Engineer: The binder covers a surface of bacterial large ribosomal subunit protein uL30 made of helices, strands and the loops beside them.

The target sequence is: MTSVNPKSIKVTLVKSVNGQIQRHRATVRGLGLRRIRDTVTVADTPEIRGMIRSSIHLLKVEEQK

The starting design, an 87-residue minibinder, is: PPLDPDRLLSDRELDRYAARVEAAAARVPDDEAGRMYRPFLAAFRAQRRLFRELRRSGKASPRELRSVRRTLSNLIAAMLDYLAENR

Folding the sequences together gives this model.
């Protein structure tokens, strides 16, 4: 089960953060997403997946190939 | 060259700020303003590990490395902003 290759996921902002509570806005900003269509590569870890899950309604997640 | 609207931190800056945000973590209260701090720190640690692994592999494109560094920079910036606002 040990992975020797880094695992990552791609996350894209697909909806505006306007009208969202500060927690969701802060999460999106912390991921490095500022504008709709911004895409970032982030670690595929429970910590980062937790951040994504909290704001999943604003995000699109593309799994690592 | 592509435009970069965000300031990306250098490796030296990332190391320096990482030490600062780690040291401050014990003093951040579990209130509404501060409760994002520890999850952001945990995400920063995970992202930093990814960054190091991709650089060691030599297979990540410059674009991928910039994206990973962007998230590192923004996580640090968010934690530093919290610390500055809650002195």
């Amino acid at each position: 089960m040990t992975s020797v290759n880094p695992k990552s996921i791609k996350v894209t902002l697909v909806k505006s953060v306007n009208g969202q509570i500060q927690r969701h806005r802060a999460t999106v900003r912390g991921l490095g997403l500022r504008r709709i269509r911004d895409t970032v590569t982030v670690a595929d870890t429970p910590e980062i997946r937790g951040m994504i899950r909290s704001s999943i309604h604003l995000l699109k997640v593309e799994e690592q190939k | 060259p592509p435009l970069d609207p965000d300031r990306l931190l250098s490796d030296r800056e990332l190391d320096r700020y990482a030490a600062r945000v780690e040291a401050a973590a014990a003093r951040v209260p579990d209130d509404e303003a501060g409760r994002m701090y520890r999850p952001f720190l945990a995400a920063f640690r995970a992202q930093r590990r990814l960054f190091r692994e991709l650089r060691r592999s030599g297979k990540a494109s410059p674009r991928e490395l910039r994206s990973v560094r962007r998230t590192l920079s923004n996580l640090i910036a968010a934690m530093l902003d919290y610390l500055a606002e809650n002195r």

How do they meet?

Analyst: The structures and binding effects here are all predictions, and none is measured. Binder helix 2 runs from target R23 and A26, past M51 and V42, to P6. Binder helix 3 lies against target G30 to G32 and T41. Each variant is built on and compared with the baseline, the best design so far.

Engineer: True or false: the L50F, R55Q variant is predicted to bind less tightly than the starting design.

Analyst: False; it is predicted to bind more tightly and becomes the baseline. On helix 2, F50 keeps leucine's contacts with target S8, V42 and A43 and adds P6 and T41, though binder D81 loses its salt bridge to target R29. Position 55 makes no steady contact, so the broader ring is the likelier contributor.

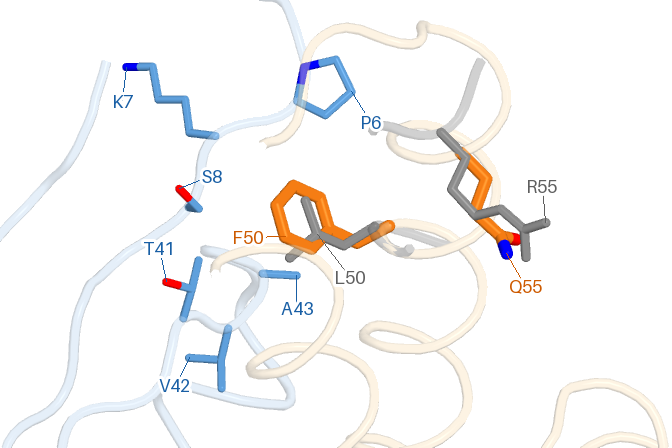
L50F and R55Q, with old side chains gray, new ones orange, and target P6, K7, S8 and T41 to A43 blue. The close-ups each come from a single predicted structure, whose polar contacts are dashed; the text follows the consensus of the predictions, so the two can differ.

Engineer: Tag the prediction for Q47E with N74D: better, worse or tie.

Analyst: Worse, by far. Binder Q47 hydrogen-bonds to the target backbone at T41 and A43, while E47 keeps only the A43 bond, plausibly because glutamate lacks the amide's hydrogen donor. On helix 3, D74 gains salt bridges with target R29 and R34, but they do not rescue the pair.

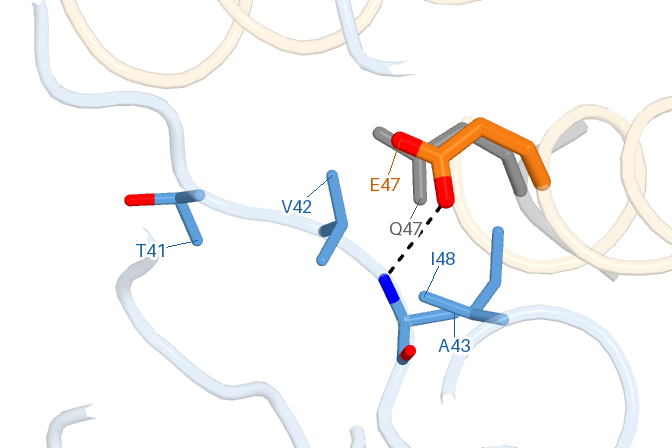
Q47E beside target T41, V42, A43 and I48.

Engineer: Can you tell me whether F40M with A46N improves or worsens modelled binding?

Analyst: It worsens it greatly. In the baseline's helix 2, F40 rests on target A26 and M51, and A46 on target T45 and I48. The variant cannot be placed reliably, so a lost ring and crowding at position 46 are only possible explanations.

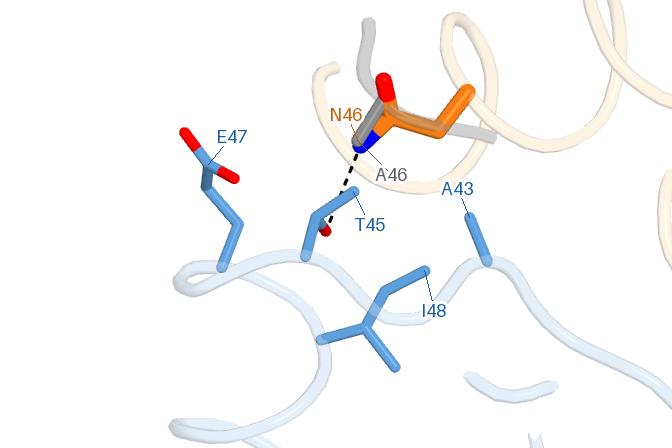
A46N beside target A43, T45, E47 and I48.

Engineer: Does the D31S, K59E, N74H variant show enhanced predicted affinity over the baseline?

Analyst: No, diminished. Binder loop positions 31 and 59 have no lasting target contact, and H74 lies against target G30 and G32 as asparagine does. The losses come elsewhere: binder A46 leaves target I48, and binder S67 and V68 leave target T41. Which mutation is responsible is unclear.

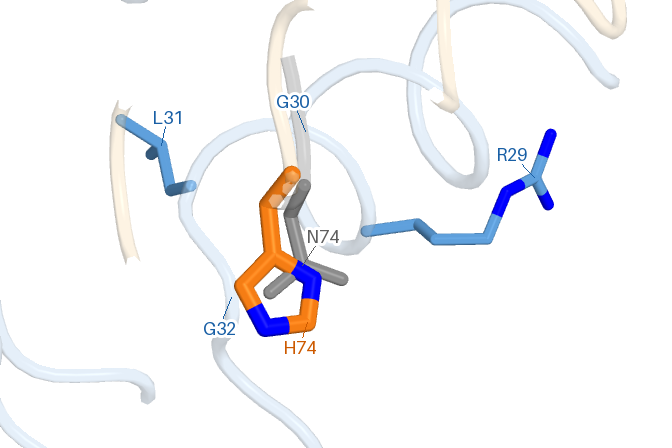
N74H beside target R29 to G32.

Engineer: True or false: R70Q with L75N is expected to weaken binding.

Analyst: True, and sharply. On helix 3, Q70 loses arginine's contact with target G32. Binder L75 sits against target G30 and M51, with a backbone hydrogen bond to G30, whereas N75 only grazes the target. A polar amide probably suits this nonpolar spot poorly.

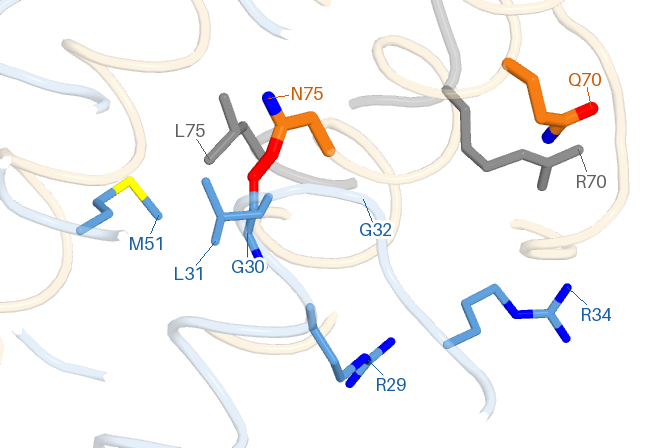
L75N and R70Q beside target R29 to G32, R34 and M51.

Engineer: Better, worse or tie: what is predicted for V68L with L75F?

Analyst: Much worse. Binder L68 hardly reaches target T41, where valine fits. F75 retains target G30 and M51 and adds L31, but binder S67 and T71 lose their hydrogen bonds to the target backbone. The extra bulk may keep helix 3 from seating closely.

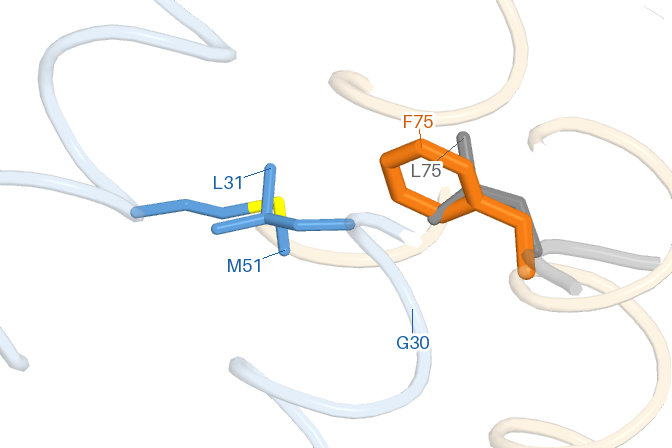
L75F beside target G30, L31 and M51.

Engineer: Does E53A with N74H improve or worsen computed binding?

Analyst: It worsens it. On helix 2, A53 still touches target P6, while H74 on helix 3 keeps target G32 but loses G30. Binder A46, S67 and V68 again lose contacts with target I48 and T41. Histidine is common to both variants showing this pattern, but appears alone in neither.

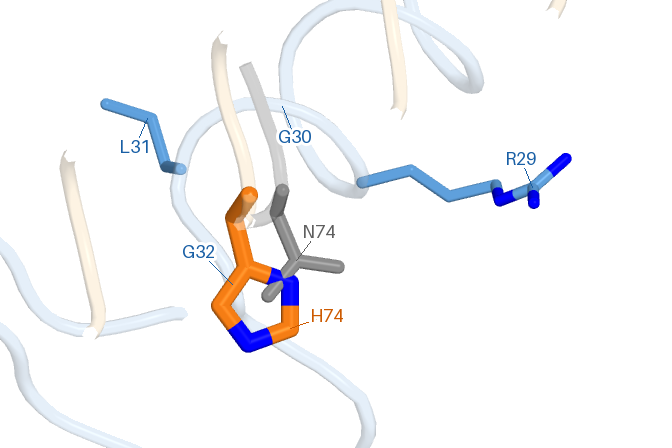
N74H with target R29, G30, L31 and G32.

Engineer: Is predicted affinity enhanced by A42V, Q47H and S67A together?

Analyst: No, greatly diminished. Binder V42 touches target E47 as alanine does. H47 keeps the bond to target A43, but both it and A67 lose their bonds to the target T41 backbone. Alanine has no hydroxyl, and histidine probably cannot match glutamine's geometry. A new bond from binder T71 to target T41 does not compensate.

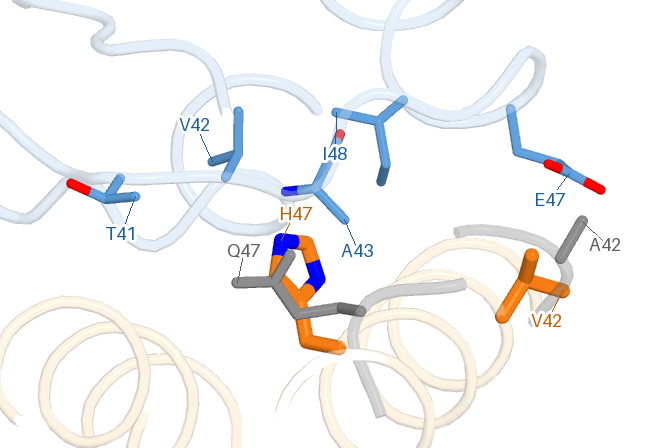
Q47H and A42V beside target T41 to A43, E47 and I48.

Engineer: True or false: the P39G, N74H, I76M variant is modelled to bind less tightly than the baseline.

Analyst: False; modelled binding is tighter, and all three mutations carry forward. H74 keeps target G30 and G32 and now hydrogen-bonds to the R29 backbone, while binder R70 gains a bond to the target G32 backbone. Binder positions 39 and 76 have no steady contact before or after. Since N74H also occurs in two poorer variants, these partners may help by altering how the helices settle.

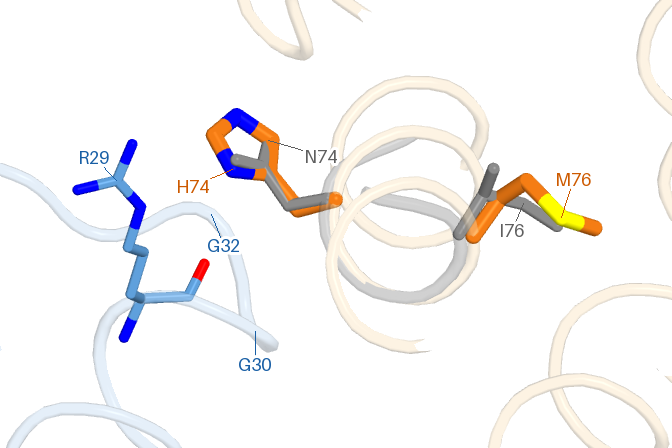
N74H and I76M beside target R29, G30 and G32.

Engineer: How would you tag the prediction for D31S with A46S: better, worse or tie?

Analyst: Tie, so the baseline stays. Binder position 31 remains off the interface. S46 preserves alanine's packing against target T45 and I48 and adds hydrogen bonds to T45 and E47. Those may only repay the cost of taking a hydroxyl out of water.

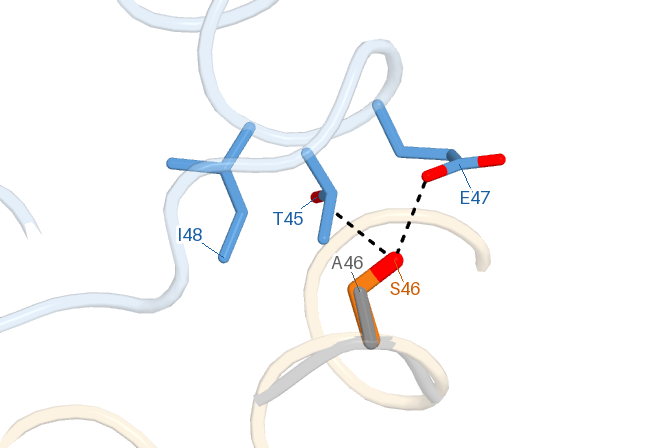
A46S beside target T45, E47 and I48.

Engineer: Can you tell me whether R49S with T71I helps or harms predicted binding?

Analyst: It harms it badly. Binder position 49 has no stable contact either way. T71, on helix 3, hydrogen-bonds to the target L31 backbone and nestles against L31 and V42. Isoleucine lacks the hydroxyl and touches target V40 instead, and binder Q47 loses its bond to target T41. The loss of threonine's anchoring is the likely cause.

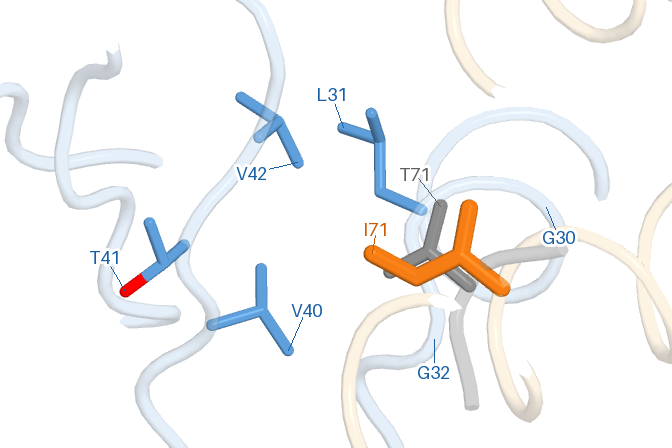
T71I beside target G30 to G32 and V40 to V42.

Engineer: Does the Q47N, L75I variant show higher computed affinity than the baseline?

Analyst: No, far lower. N47 holds the target A43 backbone but loses T41 and V42, and I75 keeps target G30 but loses M51. Both mutations conserve chemistry, which suggests that reach and shape matter: asparagine is shorter than glutamine, and isoleucine branches closer to the backbone than leucine.

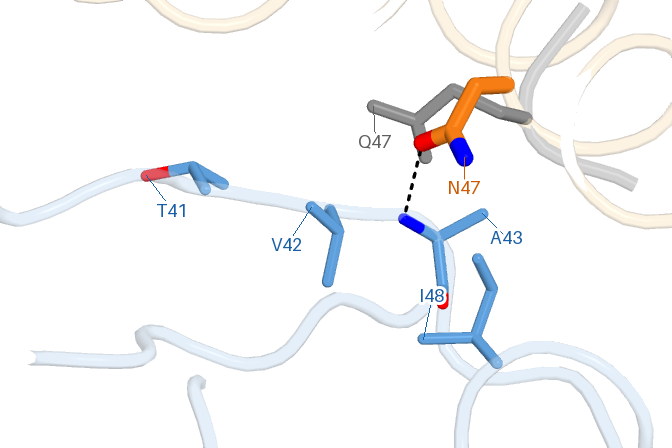
Q47N beside target T41, V42, A43 and I48.

Engineer: True or false: D6E with F40E loosens predicted binding.

Analyst: True, by a wide margin. In the binder's opening loop, E6 preserves aspartate's salt bridge with target R34. E40, however, only brushes target A26 and M51, which phenylalanine covers. Replacing a ring with a charge on this hydrophobic patch is probably the main cost.

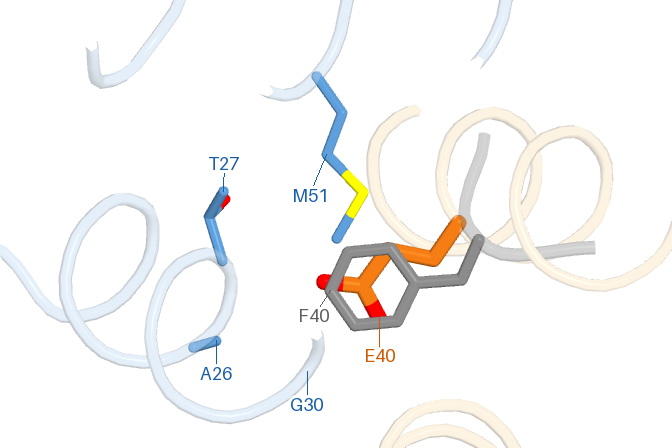
F40E beside target A26, T27, G30 and M51.

Engineer: Tag V68A with L75M as predicted better, worse or tie.

Analyst: Far worse. Binder A68 no longer reaches target T41, and M75 loses target M51 and only skims G30 to G32. The whole binder also shifts on the target. A shortened side chain and a more flexible one may together leave helix 3 poorly braced.

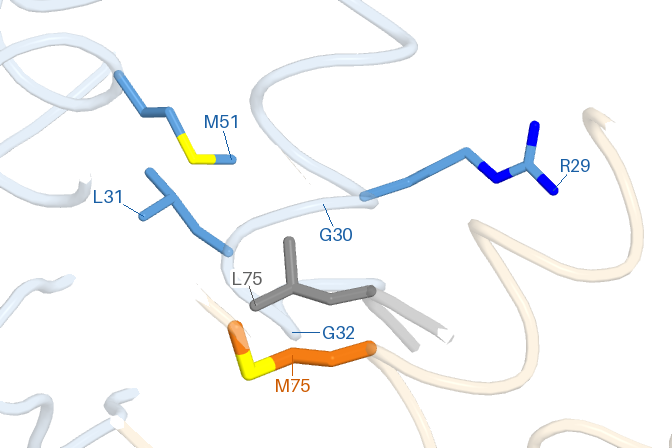
L75M beside target R29 to G32 and M51.

Engineer: Do A42E, S67R and L75G improve or worsen modelled binding?

Analyst: They worsen it severely. Binder E42 brings a negative charge next to target E47, R67 gives up serine's bond to the target T41 backbone, and G75 has no side chain to cover target G30 and M51. Each could hurt, and their shares cannot be separated.

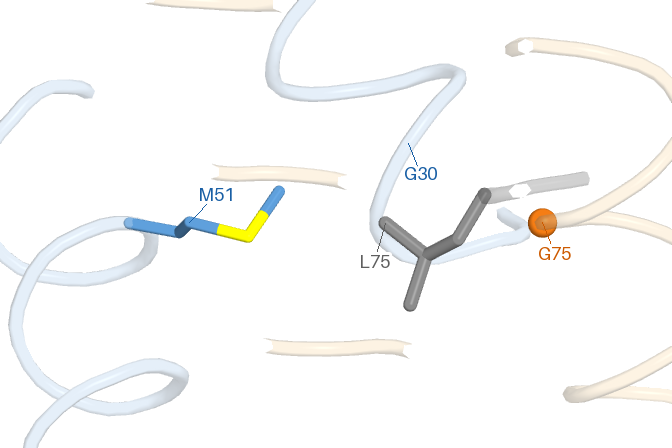
L75G beside target G30 and M51.

Engineer: Does P2V with E64T enhance expected affinity?

Analyst: Yes, and this variant becomes the baseline. Binder loop position 2 has no steady contact with either residue. On helix 3, E64 only grazes target T41, and T64 makes no lasting contact. The contacts do not explain this gain.

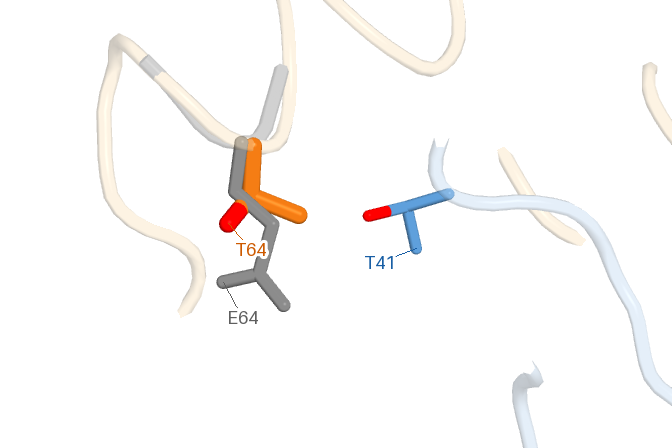
E64T beside target T41.

Engineer: True or false: the D6E, T71S variant is predicted to bind less tightly than the baseline.

Analyst: True, much less tightly. This time E6 loses the salt bridge to target R34. S71 has a hydroxyl, yet loses threonine's bond to the target L31 backbone and most of its packing against L31 and V42. Threonine's methyl group may both fill space and orient the hydroxyl.

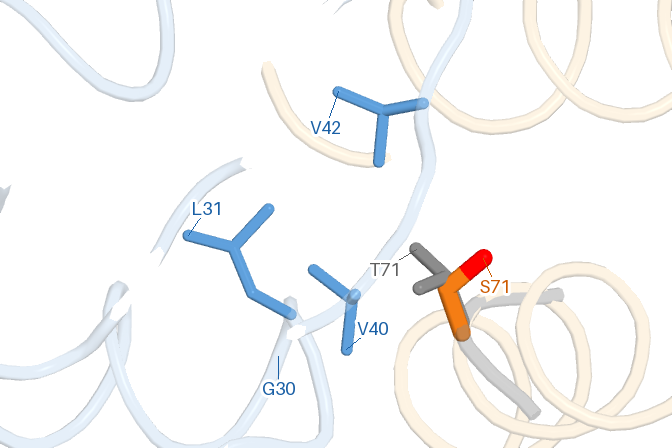
T71S beside target G30, L31, V40 and V42.

Engineer: Which tag fits the prediction for A43S with K59H: better, worse or tie?

Analyst: Tie, and neither is kept. On helix 2, S43 trades alanine's contact with target M51 for a hydrogen bond to the target E47 backbone, plausibly an even exchange. Binder loop position 59 still has no steady contact.

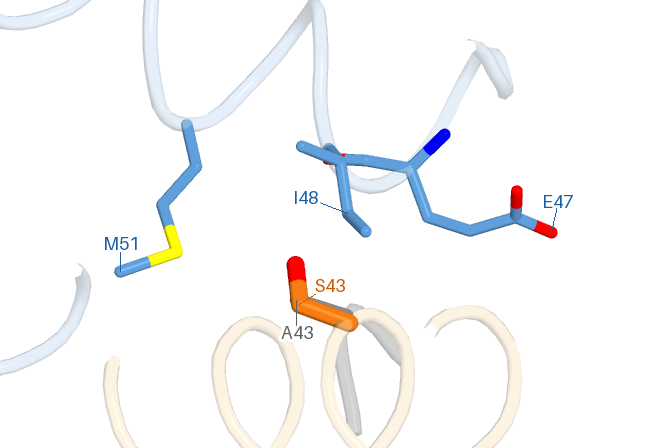
A43S beside target E47, I48 and M51.

Engineer: Can you tell me whether D6Q with E32Q improves or worsens predicted binding?

Analyst: Neither; it looks neutral, and the baseline stands. Binder D6 and E32 form salt bridges with target R34 and R23 respectively, and the glutamines scarcely touch those partners. The bridges seem to add little, perhaps because water competes for them. That also points to T71S as the main cost in the D6E, T71S variant.

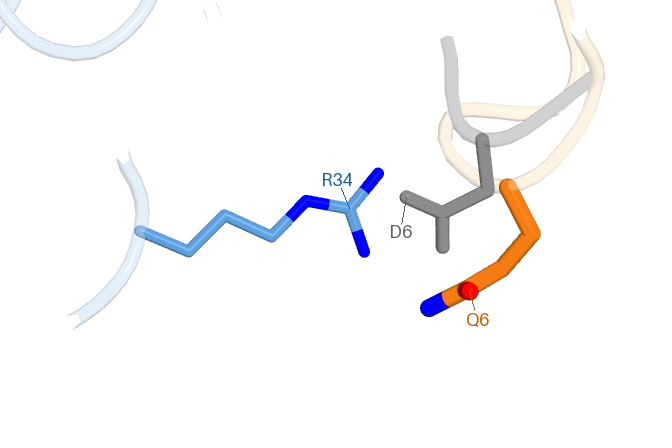
D6Q beside target R34.

Engineer: Which design is best overall?

Analyst: The one carrying P2V, P39G, L50F, R55Q, E64T, N74H and I76M. It is predicted to bind far better than the start, and its interface is modelled with confidence.

Its sequence is: PVLDPDRLLSDRELDRYAARVEAAAARVPDDEAGRMYRGFLAAFRAQRRFFRELQRSGKASPRTLRSVRRTLSHLMAAMLDYLAENR

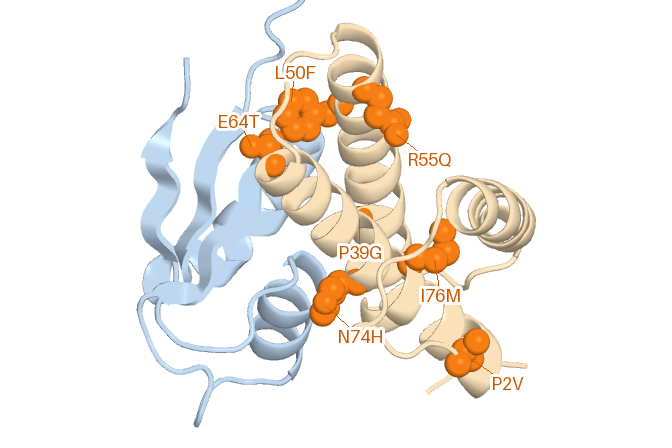
The final complex, with the target pale blue, the binder pale orange, and side chains that differ from the start as orange spheres.

Engineer: What does this target want from a binder?

Analyst: The predictions favor hydrogen bonds to the target's backbone, surrounded by closely fitted nonpolar side chains. Because the mutations come in groups, each position's role is an inference.

On binder helix 2, they favor glutamine at 47 to span target T41 and A43, phenylalanine at 40 over target A26 and M51, and another at 50 between target P6 and V42. Binder positions 43 and 46 accept a small residue, alanine or serine.

On helix 3, they favor threonine at 71 against target L31, leucine at 75 over target G30 and M51, and S67 and V68 beside target T41. Histidine at 74 is favored only in the company of G39 and M76, where it bonds to the target R29 backbone.

Salt bridges around the edge appear to count for little. The changes to avoid are a charge in place of binder F40 and replacements of binder Q47, T71 or L75, where even close chemical relatives accompany large losses in predicted binding.